# Fitting a Helical Minibinder to a Restriction Endonuclease

How does a small protein grip a surface that is mostly oily but dotted with charge? Nonpolar side chains gain from being hidden from water, while polar groups pay for burial unless they find a partner. Our target, a restriction endonuclease from Gammaproteobacteria, poses this problem at a largely helical site.

Target sequence: MQLGSNDLTIADLKKFALFDKSVESFLNKLLCNSYDDFVKNVYKELETCIEFMEEDPSVRKNDGEDRLTTDIIHHFRAKGYHATHDEMIGGHSDIVIKHKDYMWLGEAKIHSNYKYLMQGFNQLCTRYSSGTNKNCNGGLVIYIRINDASAVIDEWKKRLDSEQLPEYSSTQCDSRQGLSFHSIHKHARSGLPYKVRHMGVVLGFDPKDKK

Starting binder, 74 residues: RERRREIRRMIREMIRMLERMLRAVARAIREIEDDDDDDDDDDEDEEILDILEEIAEFLKKLMRKYRRMLRRQQ

Structure prediction before any mutation:
């Protein structure tokens, strides 16, 4: 479908995107024509939302897991995605994001111990996801309230690397290095690669300016 | 003082561009609706109309945003 090639409106909006990030977000969603584009857009919006959460951790000090996750859902809804919390898709997935026939599933956990993170990862990868062409990427959002969030992510990665998942590998993300990584393993249902982005959210608040 | 005047001028130019774009989108919508009697593929026309309407609503939202910004600069 060719829209806007004879009309300068899309070209004009691309110029606006240089000055207004909300225009960039709108265009990315409007022009999304593949599952790969969809997943890239989801991670761009997630990073924006995460950075927003990180701006003032003291305001969020007492927010529970559901409230933090609802902020992510509201961010995506404001951008026009079909986004839901606790939807019955393969069970009770914390985050469901849809656009066209594409789906991205996420789990969100406040880090308390690595067994809890592993439980969320296993639910995402075995209970909720199908591992098929338009549902082969998911995410684990890890809210970290203690200092040294990168150490939490490093230890989580080490534990996941040692799980002996079939055809497993892990890679750096193109952004938020030290606070995110990708894992890939053979999905048990489909036998196809399932890729998970692991995303730390830096919510530690321990000010050293004692009065 | 000089910086505020430049910002206001920029916002006015952006609003004028948005108005032109909205008129072009409205025209495109009318042309497709007037062409409704053809035996062409109505599914493609409906999909194009949905996209054009989404663009129009976004442009209206942007104009409201920039008009608010202009009022606050005065």
């Amino acid at each position: 479908m060719q829209l806007g090639s004879n009309d300068l409106t899309i070209a004009d909006l691309k110029k606006f995107a240089l000055f207004d990030k909300s225009v960039e977000s709108f265009l990315n969603k409007l022009l999304c024509n593949s599952y790969d584009d969809f997943v890239k857009n989801v991670y761009k919006e997630l990073e924006t939302c995460i950075e927003f959460m990180e701006e003032d951790p003291s305001v969020r000090k007492n927010d529970g897991e559901d409230r933090l996750t609802t902020d992510i859902i509201h961010h995506f809804r404001a951008k026009g995605y079909h986004a839901t919390h606790d939807e019955m898709i393969g069970g009770h997935s914390d985050i469901v994001i849809k656009h066209k026939d594409y789906m991205w599933l996420g789990e969100a956990k406040i880090h308390s111990n690595y067994k809890y993170l592993m439980q969320g990862f296993n639910q995402l990868c075995t209970r909720y996801s199908s591992g098929t062409n338009k549902n082969c990427n998911g995410g684990l959002v890890i809210y970290i309230r203690i200092n040294d969030a990168s150490a939490v992510i490093d230890e989580w990665k080490k534990r996941l690397d040692s799980e002996q998942l079939p055809e497993y590998s892990s890679t750096q993300c193109d952004s938020r290095q030290g606070l995110s990584f990708h894992s890939i393993h053979k999905h048990a249902r489909s036998g196809l690669p399932y890729k998970v982005r692991h995303m730390g959210v830096v919510l530690g608040f321990d000010p050293k300016d004692k009065k | 003082r000089e910086r505020r005047r430049e910002i206001r001028r920029m916002i006015r130019e952006m609003i004028r561009m948005l108005e032109r774009m909205l008129r072009a989108v409205a025209r495109a919508i009318r042309e497709i609706e007037d062409d409704d009697d053809d035996d062409d593929d109505d599914d493609e026309d409906e999909e194009i109309l949905d996209i054009l309407e989404e663009i129009a609503e976004f442009l209206k939202k942007l104009m409201r945003k920039y008009r608010r910004m202009l009022r606050r600069q005065q």

The binder's first helix lies against target Thr9, Asp12, Leu13 and Phe16, while its second reaches target residues including Met1, Asp20, Val23 and Phe26. Every structure and binding effect described here is a computed prediction, not a laboratory measurement. Each variant makes one change to the running best, initially the starting binder, and is compared with it.

## Met17→Asn

Binder Met17, in the first helix, rests against target Asp12 and Phe16. Is a change to asparagine a gain, a loss or neutral for binding?

Neutral, by prediction, so methionine stays. The shorter, polar Asn17 only grazes target Phe16, which suggests that the packing it gives up contributes little.

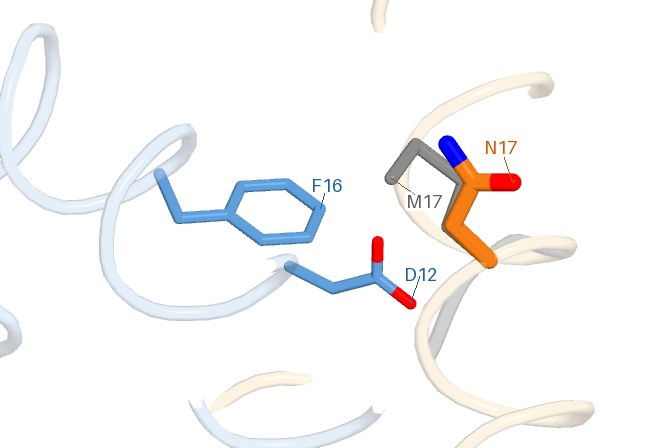
Met17→Asn beside target Asp12 and Phe16, with the old side chain gray, the new one orange and target residues blue. These views use one predicted model apiece and draw its polar contacts as dashes; the text goes by what most predictions agree on, which may be fewer bonds.

## Ile48→Ser

Binder Ile48, in the second helix, just brushes target Met1. Would ordering the serine variant give us a better binder?

No, the prediction is an equivalent binder, and we keep isoleucine. Ser48 makes similarly faint contact, while binder Leu62 picks up target Phe16. Position 48 seems too peripheral for the lost bulk to matter.

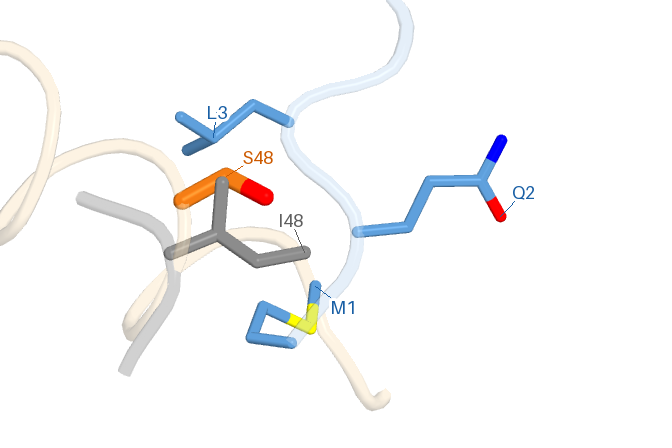
Ile48→Ser near target Met1, Gln2 and Leu3.

## Leu62→Tyr

Binder Leu62, in the second helix, sits against target Val23. If it becomes tyrosine, does binding suffer?

Yes, predicted binding suffers badly, and leucine stays. The binder can no longer be placed reliably on the target. Probably the long ring and its hydroxyl cannot fit where leucine does.

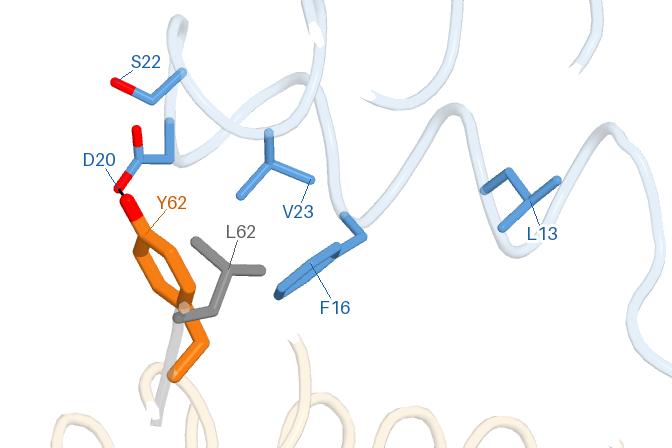
Leu62→Tyr among target Leu13, Phe16, Asp20, Ser22 and Val23.

## Glu54→Gln

Binder Glu54, in the second helix, leans on target Phe26 and forms a salt bridge with target Lys29. Does glutamine improve, impair or maintain binding?

It likely improves binding, according to the prediction, and this variant becomes the running best. Gln54 loses the salt bridge and lightly touches target Phe26 and Leu30. These contacts do not explain the gain, though a neutral amide may be cheaper than a charge to hold beside nonpolar groups.

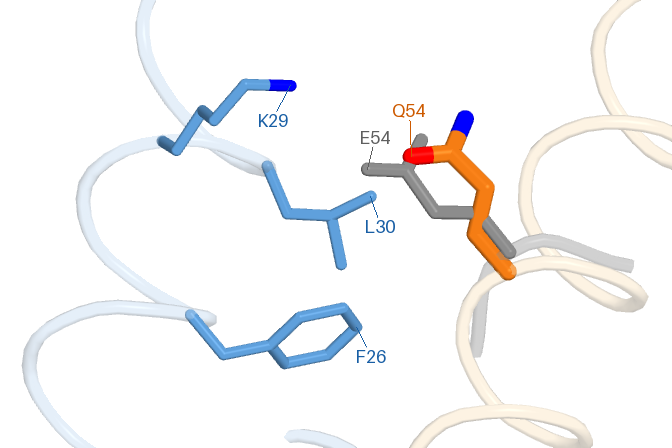
Glu54→Gln beside target Phe26, Lys29 and Leu30.

## Ile51→Lys

Binder Ile51, in the second helix, contacts target Met1. Is binding preserved with lysine here?

Yes, predicted binding is essentially preserved, and the running best stands. Lys51 lies against target Leu30 instead. Its hydrocarbon stem may substitute for isoleucine while its charged tip stays in water.

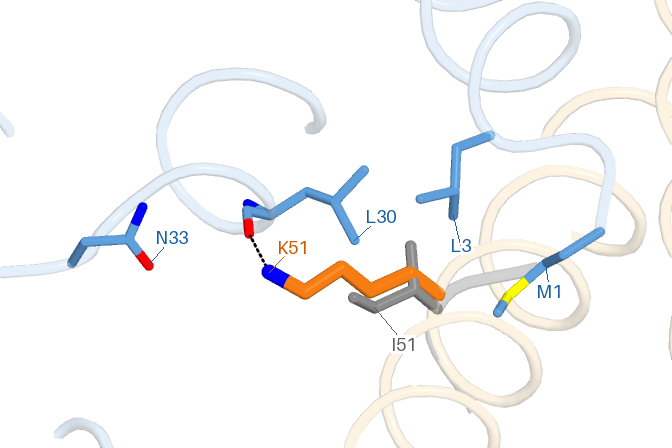
Ile51→Lys near target Met1, Leu3, Leu30 and Asn33.

## Leu18→Ile

Binder Leu18, in the first helix, presses against target Phe16. Is its isomer isoleucine a gain, a loss or neutral?

A predicted gain, and we carry it forward with Gln54. Ile18 still meets target Phe16, and binder Met21 regains a contact with that ring seen in the starting design. Moving the branch point nearer the backbone may let the helix settle more snugly.

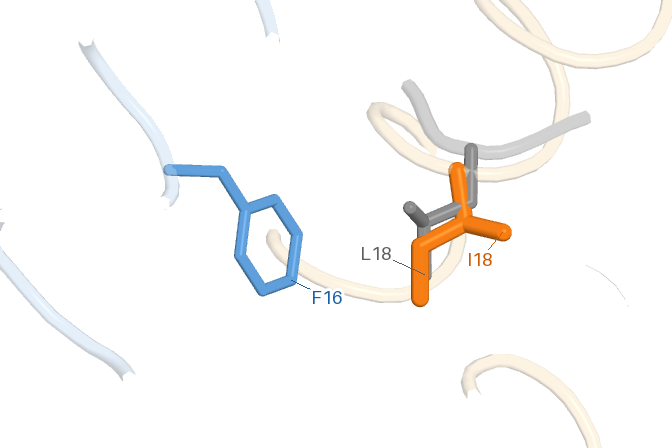
Leu18→Ile beside target Phe16.

## Phe58→Met

Binder Phe58, in the second helix, covers target Val23 and Phe26. Would methionine give us a better binder than we have now?

No, a far worse one is predicted, with no dependable bound arrangement, so Phe58 remains. Methionine is hydrophobic too, but a flexible chain presumably cannot replace a broad, rigid ring.

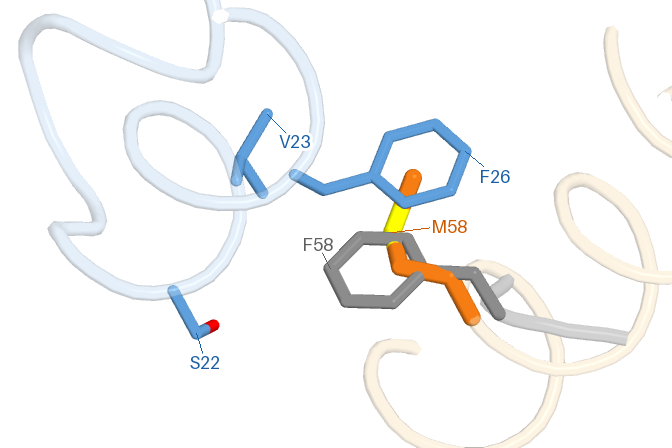
Phe58→Met beside target Ser22, Val23 and Phe26.

## Tyr66→Asp

Binder Tyr66, late in the second helix, rests on target Phe16 and hydrogen-bonds to target Asp20. Would binding suffer with aspartate in its place?

Yes, modelled binding falls steeply, and the change is dropped. No trustworthy complex emerges. Aspartate removes the ring and would bring negative charge toward target Asp20, and either could be responsible.

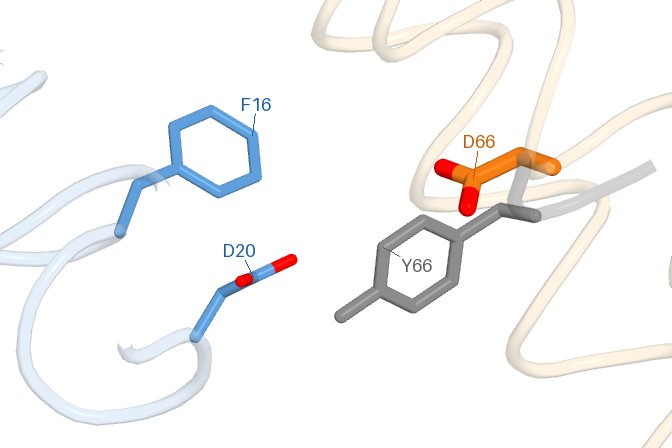
Tyr66→Asp beside target Phe16 and Asp20.

## Ala28→Gly

Binder Ala28, in the first helix, makes glancing contact with target Asn6. Should we expect glycine to improve, impair or maintain binding?

Computed binding improves, and Gly28 joins the running best. Glycine itself still only skims target Asn6, but binder Ala24 and Val25 now make backbone hydrogen bonds to that residue, and binder Arg20 forms a salt bridge with target Asp12. Glycine usually costs helix stability, but here losing a methyl group may allow a closer approach that repays the cost.

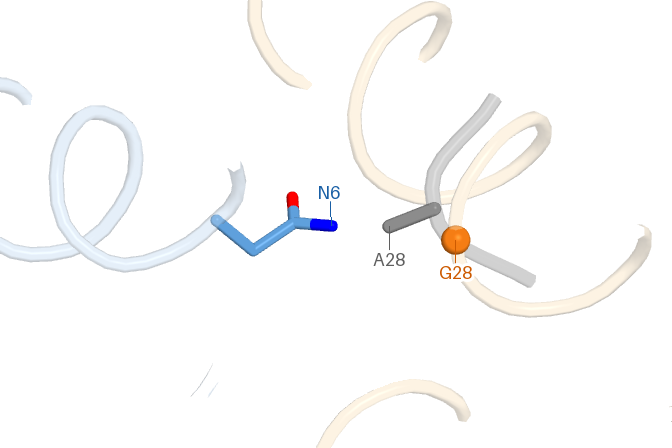
Ala28→Gly beside target Asn6.

## Tyr66→Asn

Binder Tyr66 still links target Phe16 and Asp20. Is binding preserved in the asparagine variant?

No, predicted binding is greatly reduced, and tyrosine stays. The binder's placement becomes uncertain. Asparagine can donate a hydrogen bond, but probably lacks the reach and packing surface needed here. Since it is neutral, charge alone is unlikely to explain the aspartate result.

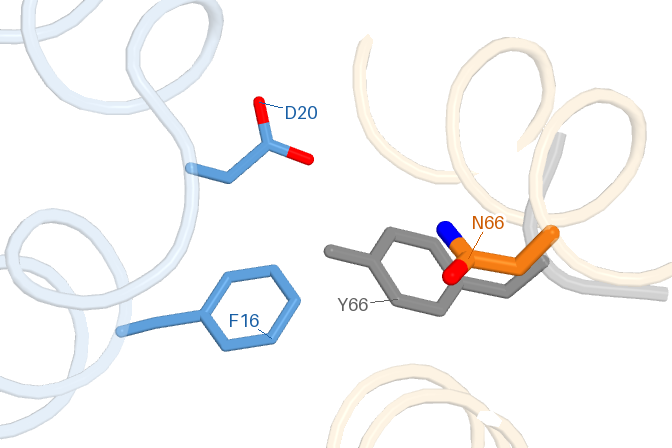
Tyr66→Asn near target Phe16 and Asp20.

## Tyr66→Phe

Binder Tyr66 offers its ring to target Phe16 and its hydroxyl to target Asp20. Is phenylalanine, the same ring without the hydroxyl, a gain, a loss or neutral?

A large predicted loss, so we keep tyrosine. There is no reliable complex to inspect, but this change isolates the hydroxyl, suggesting that its hydrogen bond helps anchor the binder.

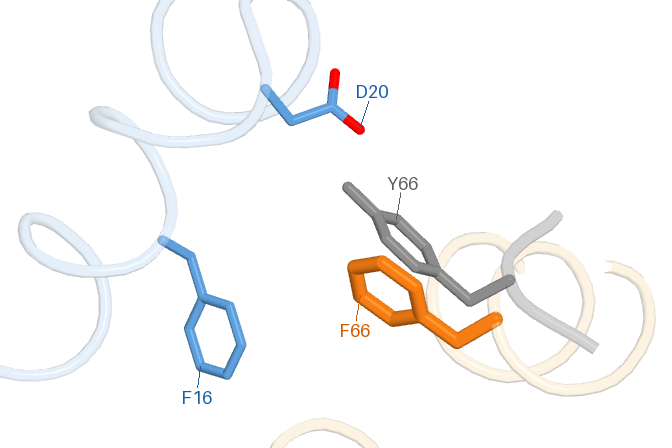
Tyr66→Phe with target Phe16 and Asp20.

## Phe58→Trp

Binder Phe58 now nestles against target Ser22, Val23 and Phe26. Would ordering the tryptophan variant get us a better binder?

No, it is predicted to be much worse, and we set it aside. The binder finds no convincing position. Tryptophan is aromatic too, but its fused rings are probably too bulky for this space.

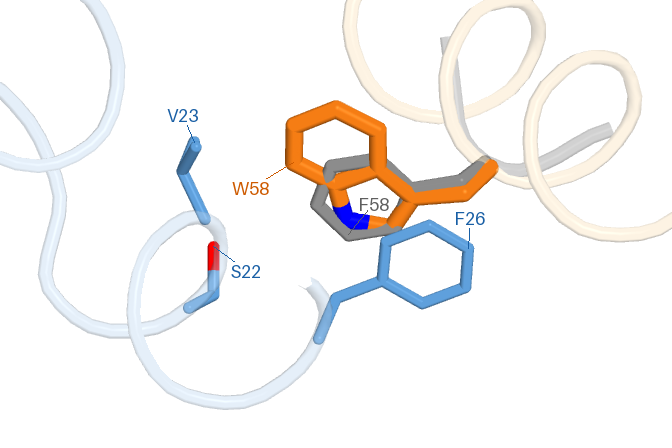
Phe58→Trp near target Ser22, Val23 and Phe26.

## Met17→Glu

In the running best, binder Met17 lies on target Phe16. If it becomes glutamate, does binding suffer?

No, it is expected to hold steady, and methionine is retained. Glu17 scarcely reaches target Phe16. With both asparagine and glutamate tolerated, this position probably sits at the rim, where polar groups can face water.

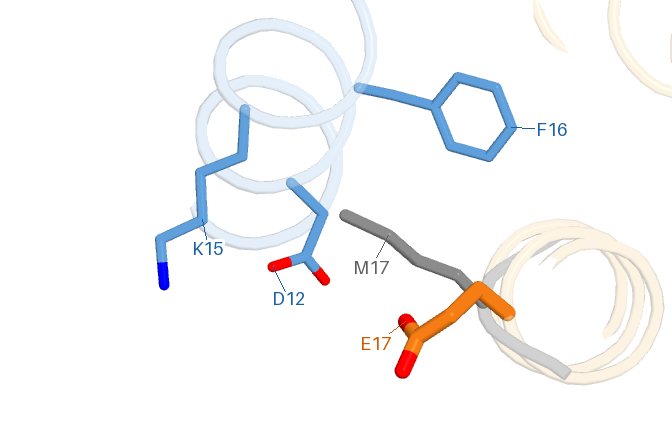
Met17→Glu beside target Asp12, Lys15 and Phe16.

## Leu62→Glu

Binder Leu62 now fits against target Phe16 and Val23. Does glutamate here improve, impair or maintain binding?

It severely impairs predicted binding and is not kept. Glu62 puts a negative charge near target Asp20, and binder Arg20, Ala24 and Val25 lose their polar links to target Asp12 and Asn6. Repulsion and lost packing may shift the whole binder. Together with the tyrosine result, this argues for a compact, nonpolar side chain.

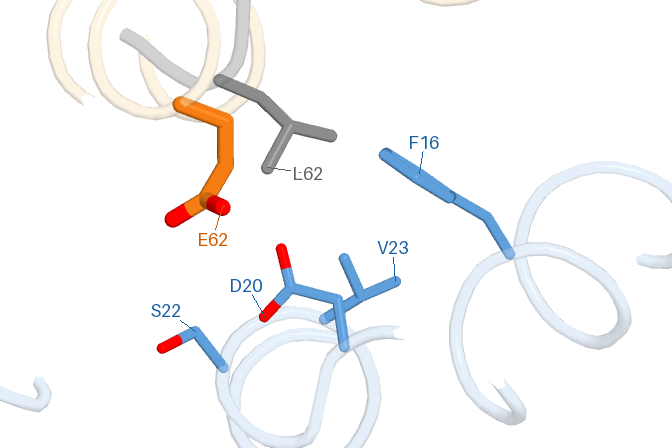
Leu62→Glu among target Phe16, Asp20, Ser22 and Val23.

## Phe58→Leu

Binder Phe58 spans target Ser22, Val23 and Phe26. Is binding preserved when leucine takes its place?

No, computed binding drops sharply, leaving no well-defined complex, and phenylalanine stays. Leucine probably underfills the space. Taken with methionine and tryptophan, it suggests that this position needs a particular shape as well as hydrophobicity.

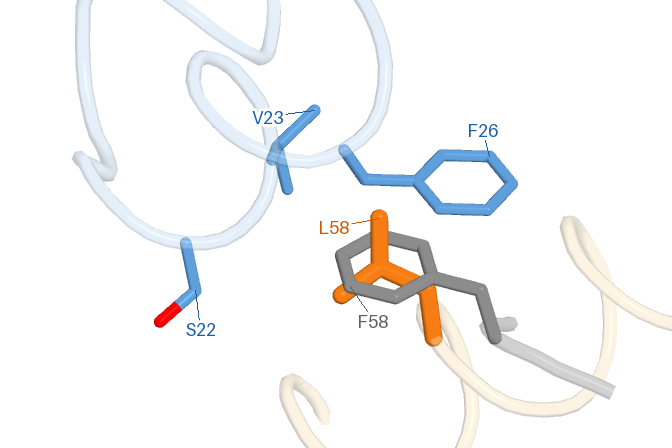
Phe58→Leu with target Ser22, Val23 and Phe26.

## Tyr66→Leu

Binder Tyr66 touches target Phe16 while hydrogen-bonding to target Asp20. Would you call leucine a gain, a loss or neutral?

A heavy loss is predicted, and the running best is unchanged. No bound position can be trusted. Leucine offers nonpolar surface but no hydrogen-bond donor, which fits the idea that this site needs a hydroxyl held at tyrosine's length.

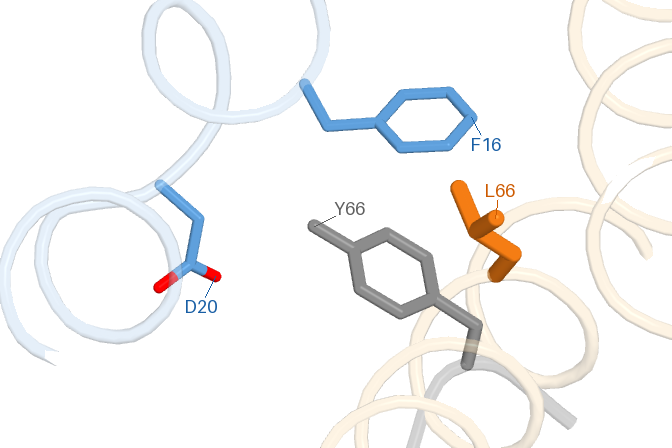
Tyr66→Leu beside target Phe16 and Asp20.

## Lys65→Arg

Binder Lys65, in the second helix, forms a salt bridge with target Asp20. Would arginine give us a better binder?

No, an equivalent one by prediction, so lysine stays. Arg65 keeps the salt bridge and adds a hydrogen bond to target Ser22. The added bond may merely replace one with water, bringing little net benefit.

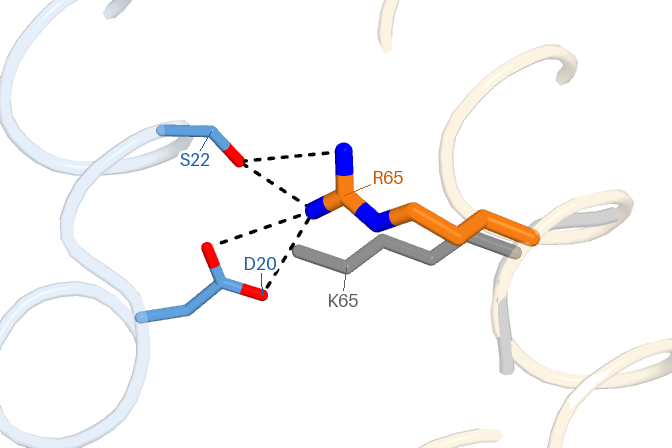
Lys65→Arg beside target Asp20 and Ser22.

## Leu59→Trp

Binder Leu59, in the second helix, only just reaches target Leu13. If it becomes tryptophan, does binding suffer?

Yes, predicted binding suffers greatly, and leucine remains. The binder no longer has a credible placement. The large ring may crowd the target or disturb the binder's own helices, so a light contact need not mean spare room.

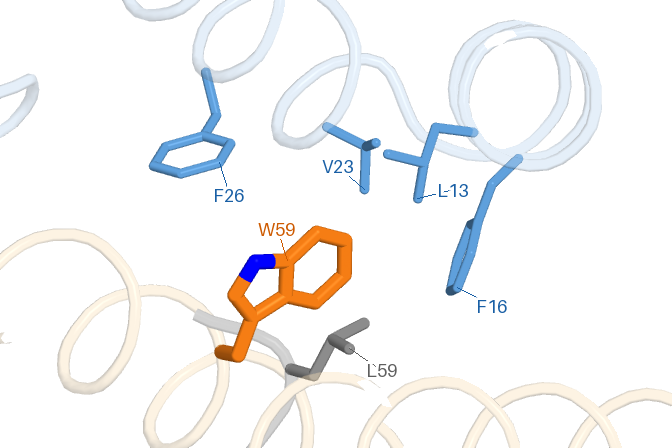
Leu59→Trp among target Leu13, Phe16, Val23 and Phe26.

## What does this target want from a binder?

The best design overall carries Glu54→Gln, Leu18→Ile and Ala28→Gly. It is predicted to bind far better than the starting binder, and its interface is modelled with confidence.

Final sequence: RERRREIRRMIREMIRMIERMLRAVARGIREIEDDDDDDDDDDEDEEILDILEQIAEFLKKLMRKYRRMLRRQQ

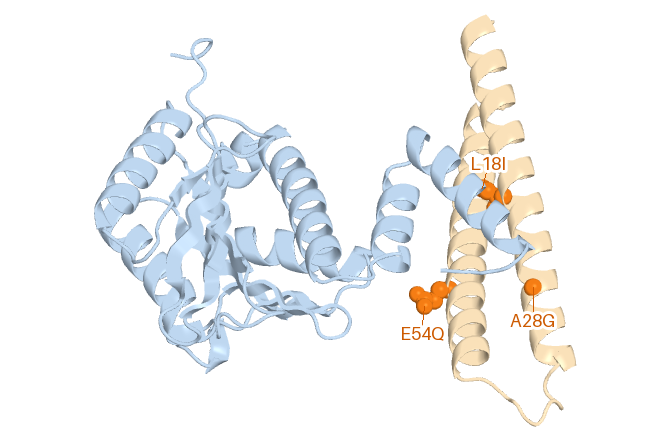
The whole final complex, with the target pale blue, the binder pale orange and side chains that differ from the start as orange spheres.

The predictions favor a closely fitted core on the binder's second helix: phenylalanine at 58 against target Ser22, Val23 and Phe26; leucine at 62 against target Phe16 and Val23; and tyrosine at 66, with its ring on target Phe16 and its hydroxyl reaching target Asp20. Either lysine or arginine at binder position 65 can pair with that aspartate.

Around this core, they favor isoleucine at 18 against target Phe16, neutral glutamine at 54 beside target Leu30, and glycine at 28, which comes with polar links from the first helix to target Asn6 and Asp12. Binder Met14, Met21 and Ile55 add nonpolar packing, though no variant tests them. Binder positions 17, 48 and 51 tolerate the polar replacements tried.

The predictions argue against extra bulk at binder positions 58, 59 and 62, against trading the ring at 58 for a nonaromatic chain, against negative charge near target Asp20, and against giving up the hydroxyl of binder Tyr66.